Q: What are the target and the starting design?

A: The target is a DUF2190 domain-containing protein from a marine sediment metagenome, possibly just one domain of it. The binder is a 74-residue minibinder. All structures and outcomes here are computed rather than measured, with binding changes reflecting how a structure prediction model rates each variant's interface.

Target: MAVNRLVRSVTYPSDGDNSGNQYRIVALDDAGRVQVQTAAATPVLGVLQNKPGAIDAAAEVAIVGSIVKLEAGAAVSERDAIQAVAGGRGSPTTTEDDDIVGYALTPAAGSAELFEVVITAPAQFRT

Starting binder: SPLERIRAVLLEVRRRLRELLRELQRELREAEEGSEEAREIRAEIARTRRIIEILRDIYQRTRALFERERRARQ

A model of the two together, with the target as the first chain:
């Protein structure tokens, strides 16, 4: 069993059934609910840790400074800079700019595999 | 800048991992030799050390990028 020793999380209401989106990159929508990242660009909130099954169910999201599992969108090597891609998956990028969610600490052989990431993107907050 | 923010997070995470490493080493000294607990603690120590190495490598890479970016603006 993996020990979750460096996780800092926040809790927000889910935008619907996100039980299939555990370990995906998420953001807050205009109503302040957690939704899977709909585009590769920022802003983001973090990485979904649980399986909220309905609108307003508690969504636990790991934020900047956490080391967590993330579902890959492509093959990942250790040390890769990670960006969000469709479905809230994390994929390598060679451009280290505002779109970087974090850095890979373990590899993934391909899409849908889990790997560990350190989240470096600051958490989005509603104004 | 984004690179400055990333580097600050990497340093903070490394600091927390070094604290975790010290705690794990203390726990290992107190664990029964040959026990399942001792084996699990050793595995966590090894993983923590590897993550610290990876963070150092990423930090060094981002330092080079940061210096190149700063010069290009001048």
């Amino acid at each position: 069993m993996a020990v979750n020793r460096l996780v800092r999380s926040v809790t927000y209401p889910s935008d619907g059934d996100n039980s299939g989106n555990q370990y995906r990159i998420v953001a807050l929508d205009d109503a302040g609910r957690v939704q899977v990242q709909t585009a590769a660009a920022t802003p983001v909130l973090g990485v979904l840790q649980n399986k909220p099954g309905a609108i307003d169910a508690a969504a636990e999201v790991a934020i900047v400074g956490s080391i967590v599992k993330l579902e890959a969108g492509a093959a990942v090597s250790e040390r890769d800079a990670i960006q969000a891609v469709a479905g809230g998956r994390g994929s390598p990028t060679t451009t280290e700019d505002d779109d970087i969610v974090g850095y890979a600490l373990t590899p993934a052989a391909g899409s849908a595999e889990l790997f560990e990431v350190v989240i470096t993107a600051p958490a989005q907050f509603r104004t | 800048s984004p690179l400055e923010r990333i580097r600050a997070v990497l340093l903070e995470v490394r600091r927390r991992l070094r604290e975790l490493l010290r705690e794990l080493q203390r726990e290992l000294r107190e664990a029964e030799e040959g026990s399942e607990e001792a084996r699990e603690i050793r595995a966590e120590i090894a993983r923590t050390r590897r993550i610290i190495e990876i963070l150092r490598d990423i930090y060094q890479r981002t330092r080079a990028l940061f210096e190149r970016e700063r010069r290009a603006r001048q």

Q: How does the binder sit?

A: It lays two helices against the target. On the first, I6, V9, V13 and L17 cover a largely nonpolar patch that includes target L6, V64, I67, Y103, V118 and T120. On the second, I54 and I58 rest against target L105 and Y103, respectively, while R47, R50, D57 and R61 form salt bridges with target E116, E78, R79 and E96, in that order. This design is the initial parent sequence, the best so far against which a trial is compared.

Q: What does I6→F/V13→Y/D57→G do?

A: It comes out behind in the prediction. Binder F6 extends to target F125 and T127, and Y13 adds hydrogen bonds to the backbone of target G65, S66 and I119. But G57 gives up the salt bridge to target R79, and the binder shifts. That loss, or glycine's tendency to loosen helices, may outweigh the gains.

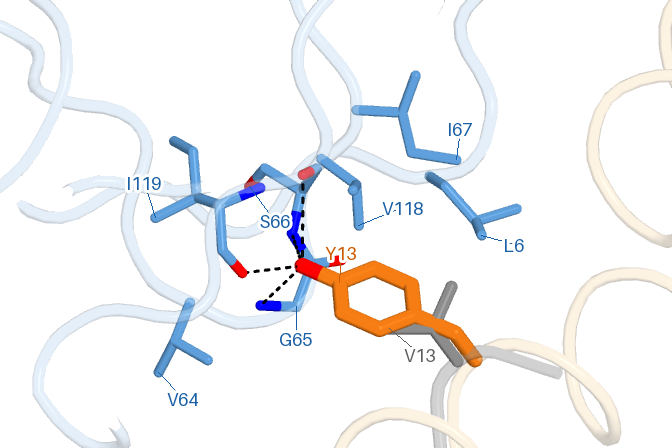
V13→Y near target G65, S66, I67 and I119, with the old side chain gray, the new one orange and target residues blue. In every panel, a dashed line is a polar contact in that particular model; a bond that most other predictions lack is treated as absent in the text.

Q: And L20→V/E44→D/R47→V/I58→Q?

A: Predicted affinity decreases sharply, and the binder has no reliable placement. Valine cannot keep R47's salt bridge to target E116, and glutamine puts a polar group where I58 meets target R79 and Y103. Either could hurt, as could shortening binder L20 and E44 beside target R5 and V3.

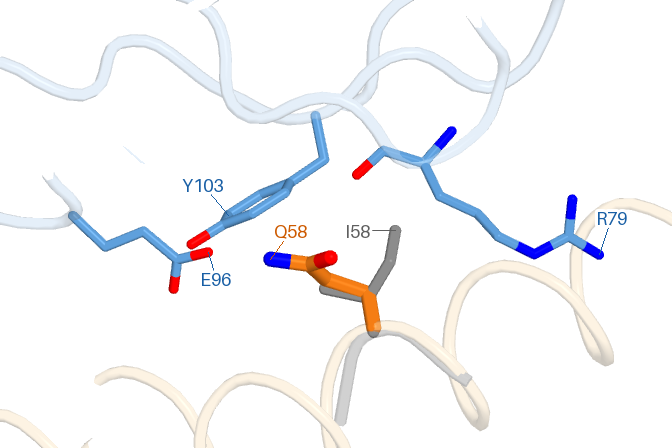
I58→Q overlaid on the parent's pose, near target R79, E96 and Y103.

Q: How does R16→V/I54→Q/T62→I fare?

A: The modelled interaction gets weaker. Binder V16 still touches target L6, I62 gains contact with target Y103, and Q54 hydrogen-bonds to target E78 and the L105 backbone. However, position 54 leaves target R79, and binder L17 leaves target I67. The new polar bonds may not repay the lost packing.

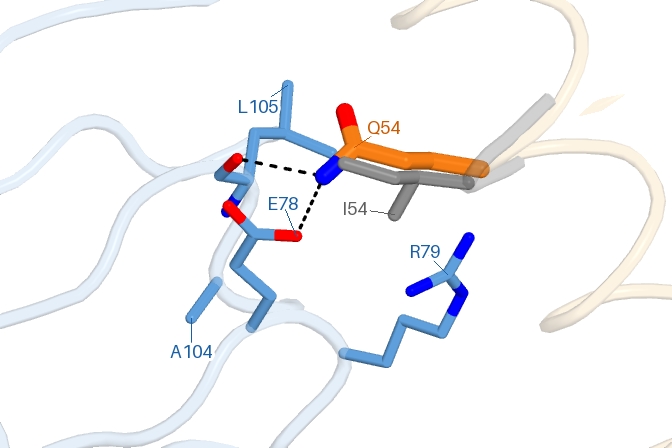
I54→Q among target E78, R79, A104 and L105.

Q: What about L10→R/R47→E/R50→F/R61→W?

A: It falls far behind in the prediction, with no dependable docking. The binder loses the arginines that pair with target E116, E78 and E96, and E47 probably repels E116. R10 also brings a charge close to the patch around target V118.

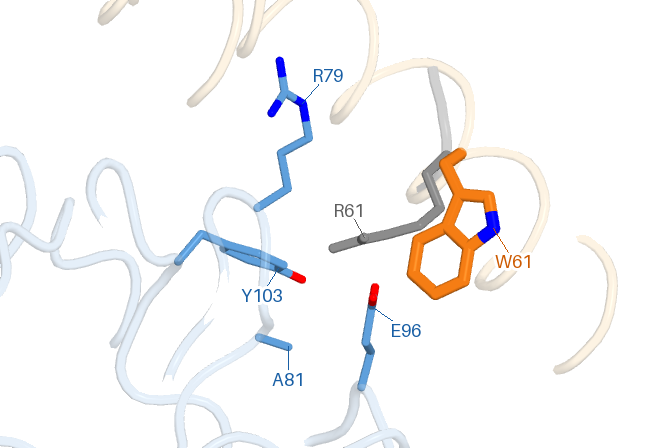
R61→W overlaid on the parent's pose, near target R79, E96 and Y103.

Q: What happens with V9→S/R47→N/R61→Y?

A: Predicted affinity decreases. Binder S9 keeps target T120 but loses V64. N47 drops the salt bridge to target E116, while Y61 only brushes target E96 and loses the hydrogen bond to the R79 backbone. Any of these losses could contribute.

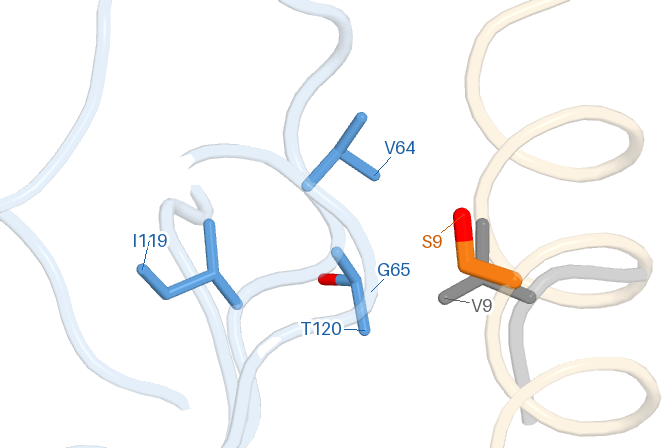
V9→S beside target V64, G65, I119 and T120.

Q: And L20→M/E44→R/D57→N/R61→A?

A: The modelled interaction gets much weaker. The binder moves, and none of the new side chains holds a lasting contact. Losing both D57's pairing with target R79 and R61's with target E96 plausibly unmoors the second helix.

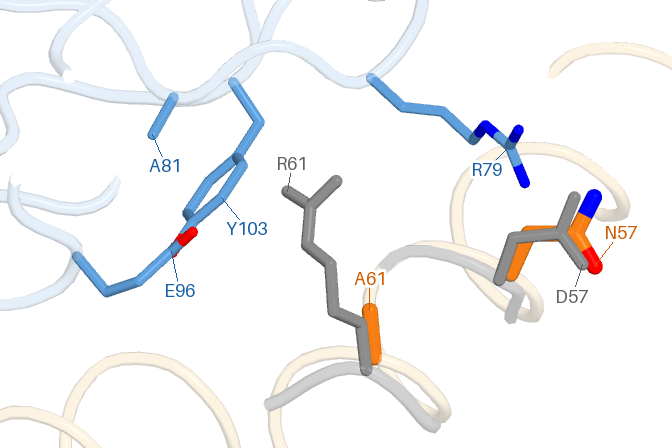
R61→A and D57→N near target R79, E96 and Y103.

Q: What comes of R5→K/I6→V/L17→F/R50→Q?

A: A large decrease in predicted affinity. Binder V6 no longer reaches target Y103, and Q50 replaces a salt bridge to target E78 with a hydrogen bond. F17 still meets target L6 and I67, and K5 still grazes target P122. These modest changes do not readily explain so large a drop.

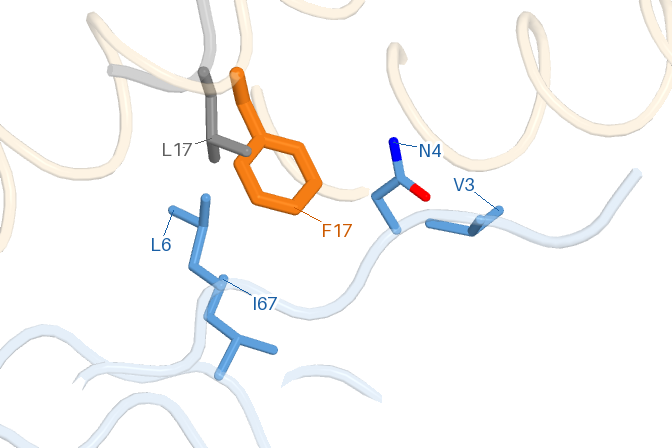
L17→F beside target V3, N4, L6 and I67.

Q: How about E44→D/R47→H/T48→V/D57→Q?

A: It comes out ahead in the prediction and becomes the parent sequence. Binder H47 trades the salt bridge to target E116 for a hydrogen bond and touches target M1. Q57 hydrogen-bonds to target R79 and lies against it. D44 moves from target V3 to A2, while V48 skims V3. Binder R16 also gains a hydrogen bond to the target L6 backbone. Neutral polar partners seem adequate for E116 and R79, though no single mutation can take the credit.

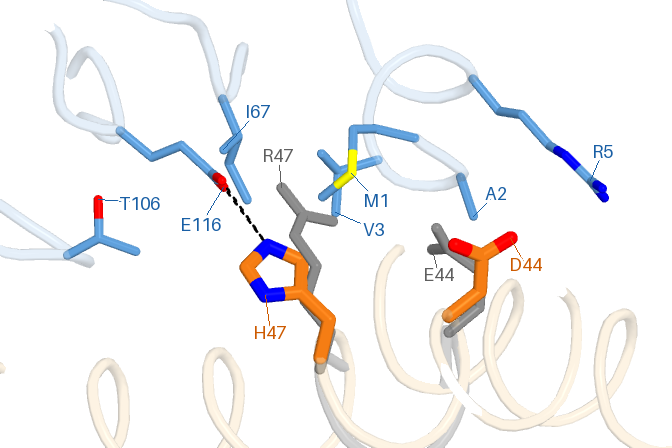
R47→H and E44→D near target M1, A2, V3 and E116.

Q: What does R7→M/I54→V/E69→R do to that parent?

A: Predicted affinity increases, and this variant becomes the parent sequence. Binder R69 forms a salt bridge with target D97, where E69 had no stable contact, and binder L3 now touches D97 too. V54 keeps target E78 and L105, and M7 stays off the interface. The new charge pair is a plausible cause, even though binder R50 loses its bridge to target E78.

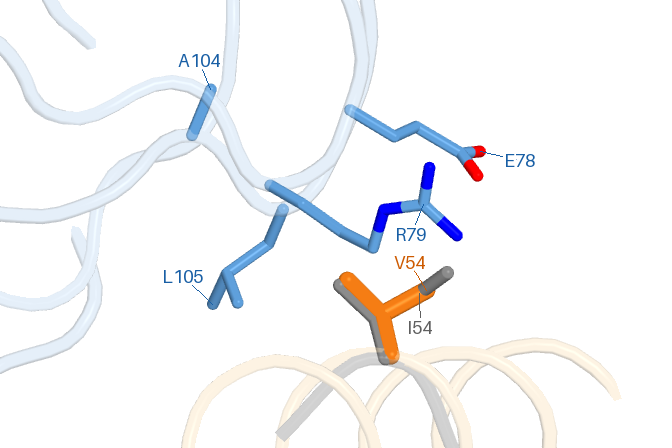
I54→V among target E78, R79, A104 and L105.

Q: And L10→K/E12→D/V13→M/I51→W?

A: The modelled interaction gets far weaker. Binder W51 spreads from target L105 to A2, V3, L6, I67 and E116, and D12 pairs with target R8. Yet M13 loses target V118, binder I6 and V9 lose target T120 and V64, and K10 makes no lasting contact. Added bulk or the charge at position 10 may unseat the first helix.

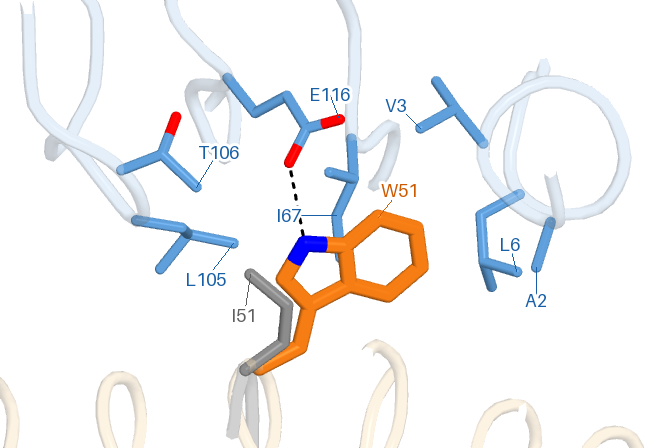
I51→W among target V3, L6, I67, L105 and E116.

Q: What about V13→I/R16→N/L55→R?

A: Predicted affinity is about unchanged, so the parent stays. Binder I13 keeps valine's contacts with target G65, I67 and V118, and R55 only grazes target L105. N16 loses hydrogen bonds to the target L6 and G65 backbone, but also removes a positive charge near target R8, which may compensate.

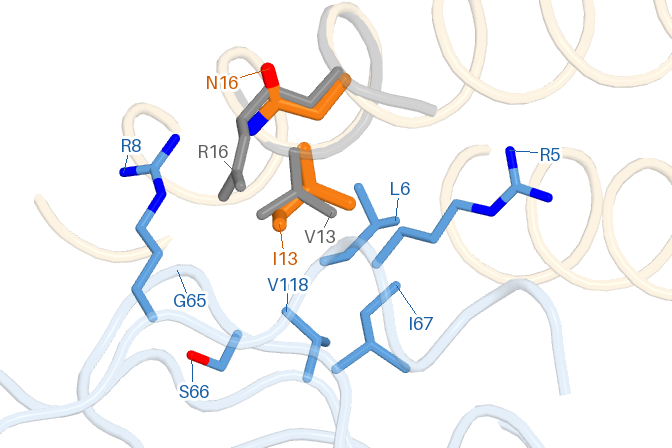
V13→I and R16→N near target L6, R8, G65, I67 and V118.

Q: How does L10→S/R16→Y/I51→M turn out?

A: It lands far behind in the prediction. Binder Y16 touches target L6 without arginine's hydrogen bonds, and M51 adds target I67. S10 loses leucine's light contact, while binder V9 and V13 slip off target V64 and V118. Since N16 also lacks those bonds and is tolerated, the polar residue at position 10 is a suspect.

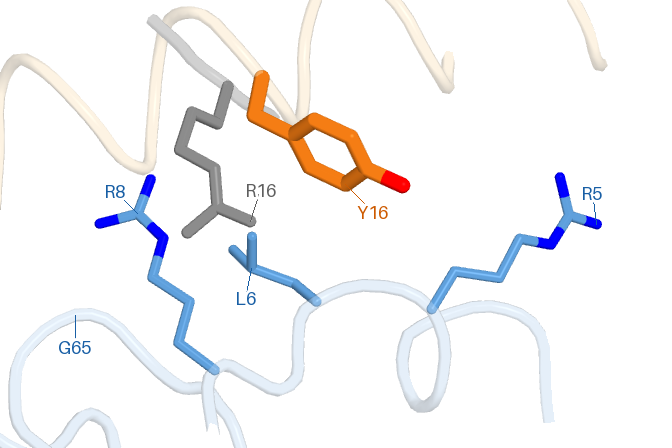
R16→Y near target R5, L6, R8 and G65.

Q: And R16→K/H47→W/I58→W?

A: Predicted affinity decreases greatly, and the model cannot place the binder with confidence. Tryptophan may be too large where H47 meets target E116, or where I58 fits against target R79 and Y103. K16 may also lose arginine's bonds to the target backbone.

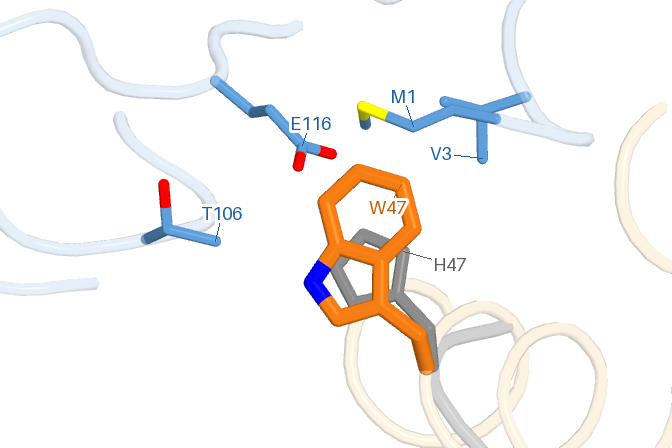
H47→W overlaid on the parent's pose, near target M1, V3, T106 and E116.

Q: What does E36→P/I41→L/R61→E give?

A: It comes out about level in the prediction and is not kept. Binder positions 36 and 41 make no stable target contact before or after. E61 turns a like-charge encounter with target R79 into a salt bridge but loses the hydrogen bond to its backbone, perhaps an even trade.

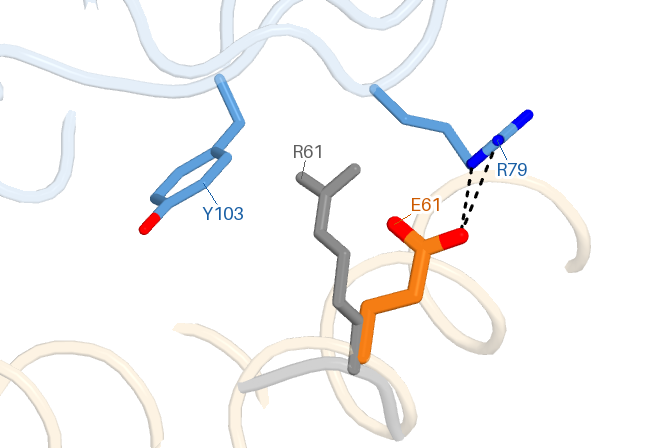
R61→E beside target R79 and Y103.

Q: How about L10→N/V13→Y/E27→D/D44→L?

A: The modelled interaction gets much weaker, with no trustworthy pose. Binder position 10 again turns polar, and Y13 may crowd target G65 and I67. D27 shortens the side chain that pairs with target R5, and L44 replaces the aspartate beside target A2. Their effects cannot be separated.

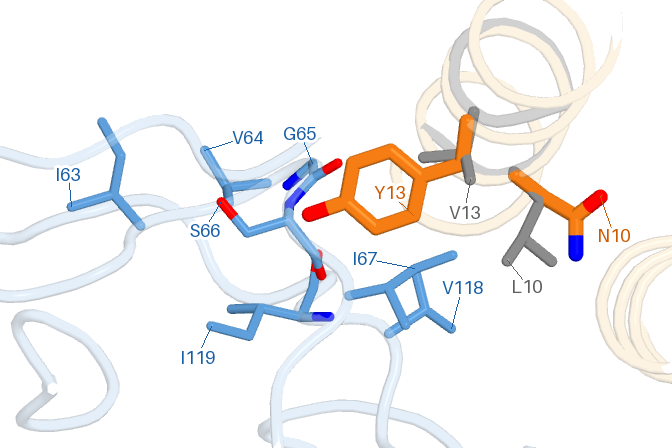
V13→Y and L10→N overlaid on the parent's pose, near target G65, I67 and V118.

Q: And P2→I/L17→A/I41→L/R61→E?

A: Predicted affinity hardly changes, and the parent stays. Binder I2 touches target D98 as well as D97, E61 again pairs with target R79, and L41 remains off the interface. A17 loses target I67 and most contact with L6, while binder L55 settles against target L105 and V118, possibly offsetting that loss.

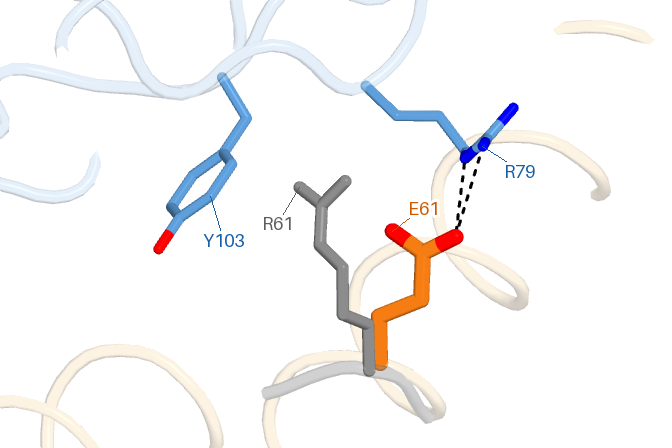
R61→E next to target R79 and Y103.

Q: What happens with P2→I/L17→A/R42→E/Q57→E?

A: The modelled interaction stays about as strong, so the parent stands. Binder I2, A17 and L55 behave as in the previous trial, and E42 makes no lasting contact. E57 swaps a hydrogen bond to target R79 for a salt bridge, and binder R50 regains its bridge to target E78, with no clear net benefit.

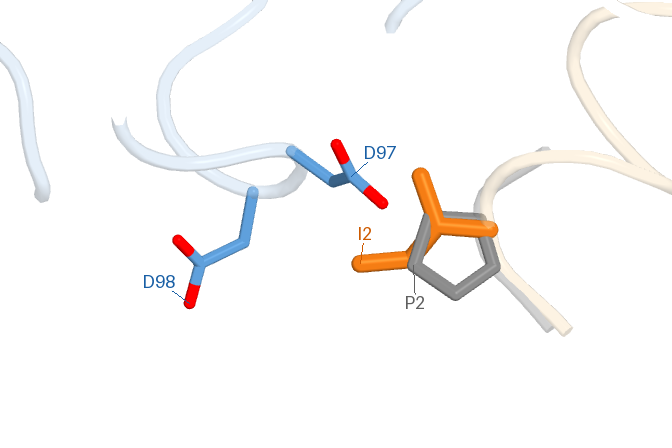
P2→I beside target D97 and D98.

Q: Which design is best overall?

A: The one carrying R7→M/E44→D/R47→H/T48→V/I54→V/D57→Q/E69→R. It comes out far ahead of the start in the prediction, with a confidently modelled interface.

Final binder: SPLERIMAVLLEVRRRLRELLRELQRELREAEEGSEEAREIRADIAHVRRIIEVLRQIYQRTRALFERRRRARQ

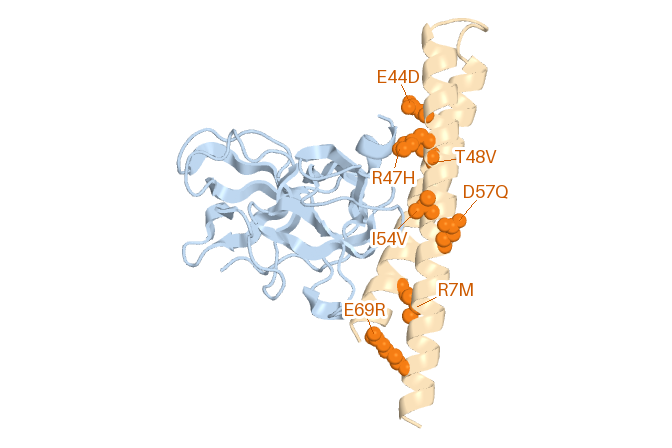
The final complex, with the target pale blue, the binder pale orange and side chains that differ from the start as orange spheres.

Q: What does this target want from a binder?

A: Because mutations come in groups, these preferences are inferences. The predictions favor moderately sized nonpolar side chains at binder positions 6, 9 and 13, over target Y103, T120, V64, I67 and V118, and at 51, 54 and 58, against target L105 and Y103. They also favor keeping binder L10: it makes little contact, yet every variant with a polar or charged replacement falls far behind. Binder position 17 can shrink to alanine in the combinations tried.

Around that core, the predictions favor polar partners: binder H47 for target E116, glutamine or glutamate at 57 and arginine or glutamate at 61 for target R79, R69 for target D97, and E23 and E27 for target R5. They disfavor variants with tyrosine at binder position 13, tryptophan at 47, 51 or 58, or several polar anchors removed at once, even when a larger side chain touches more of the target.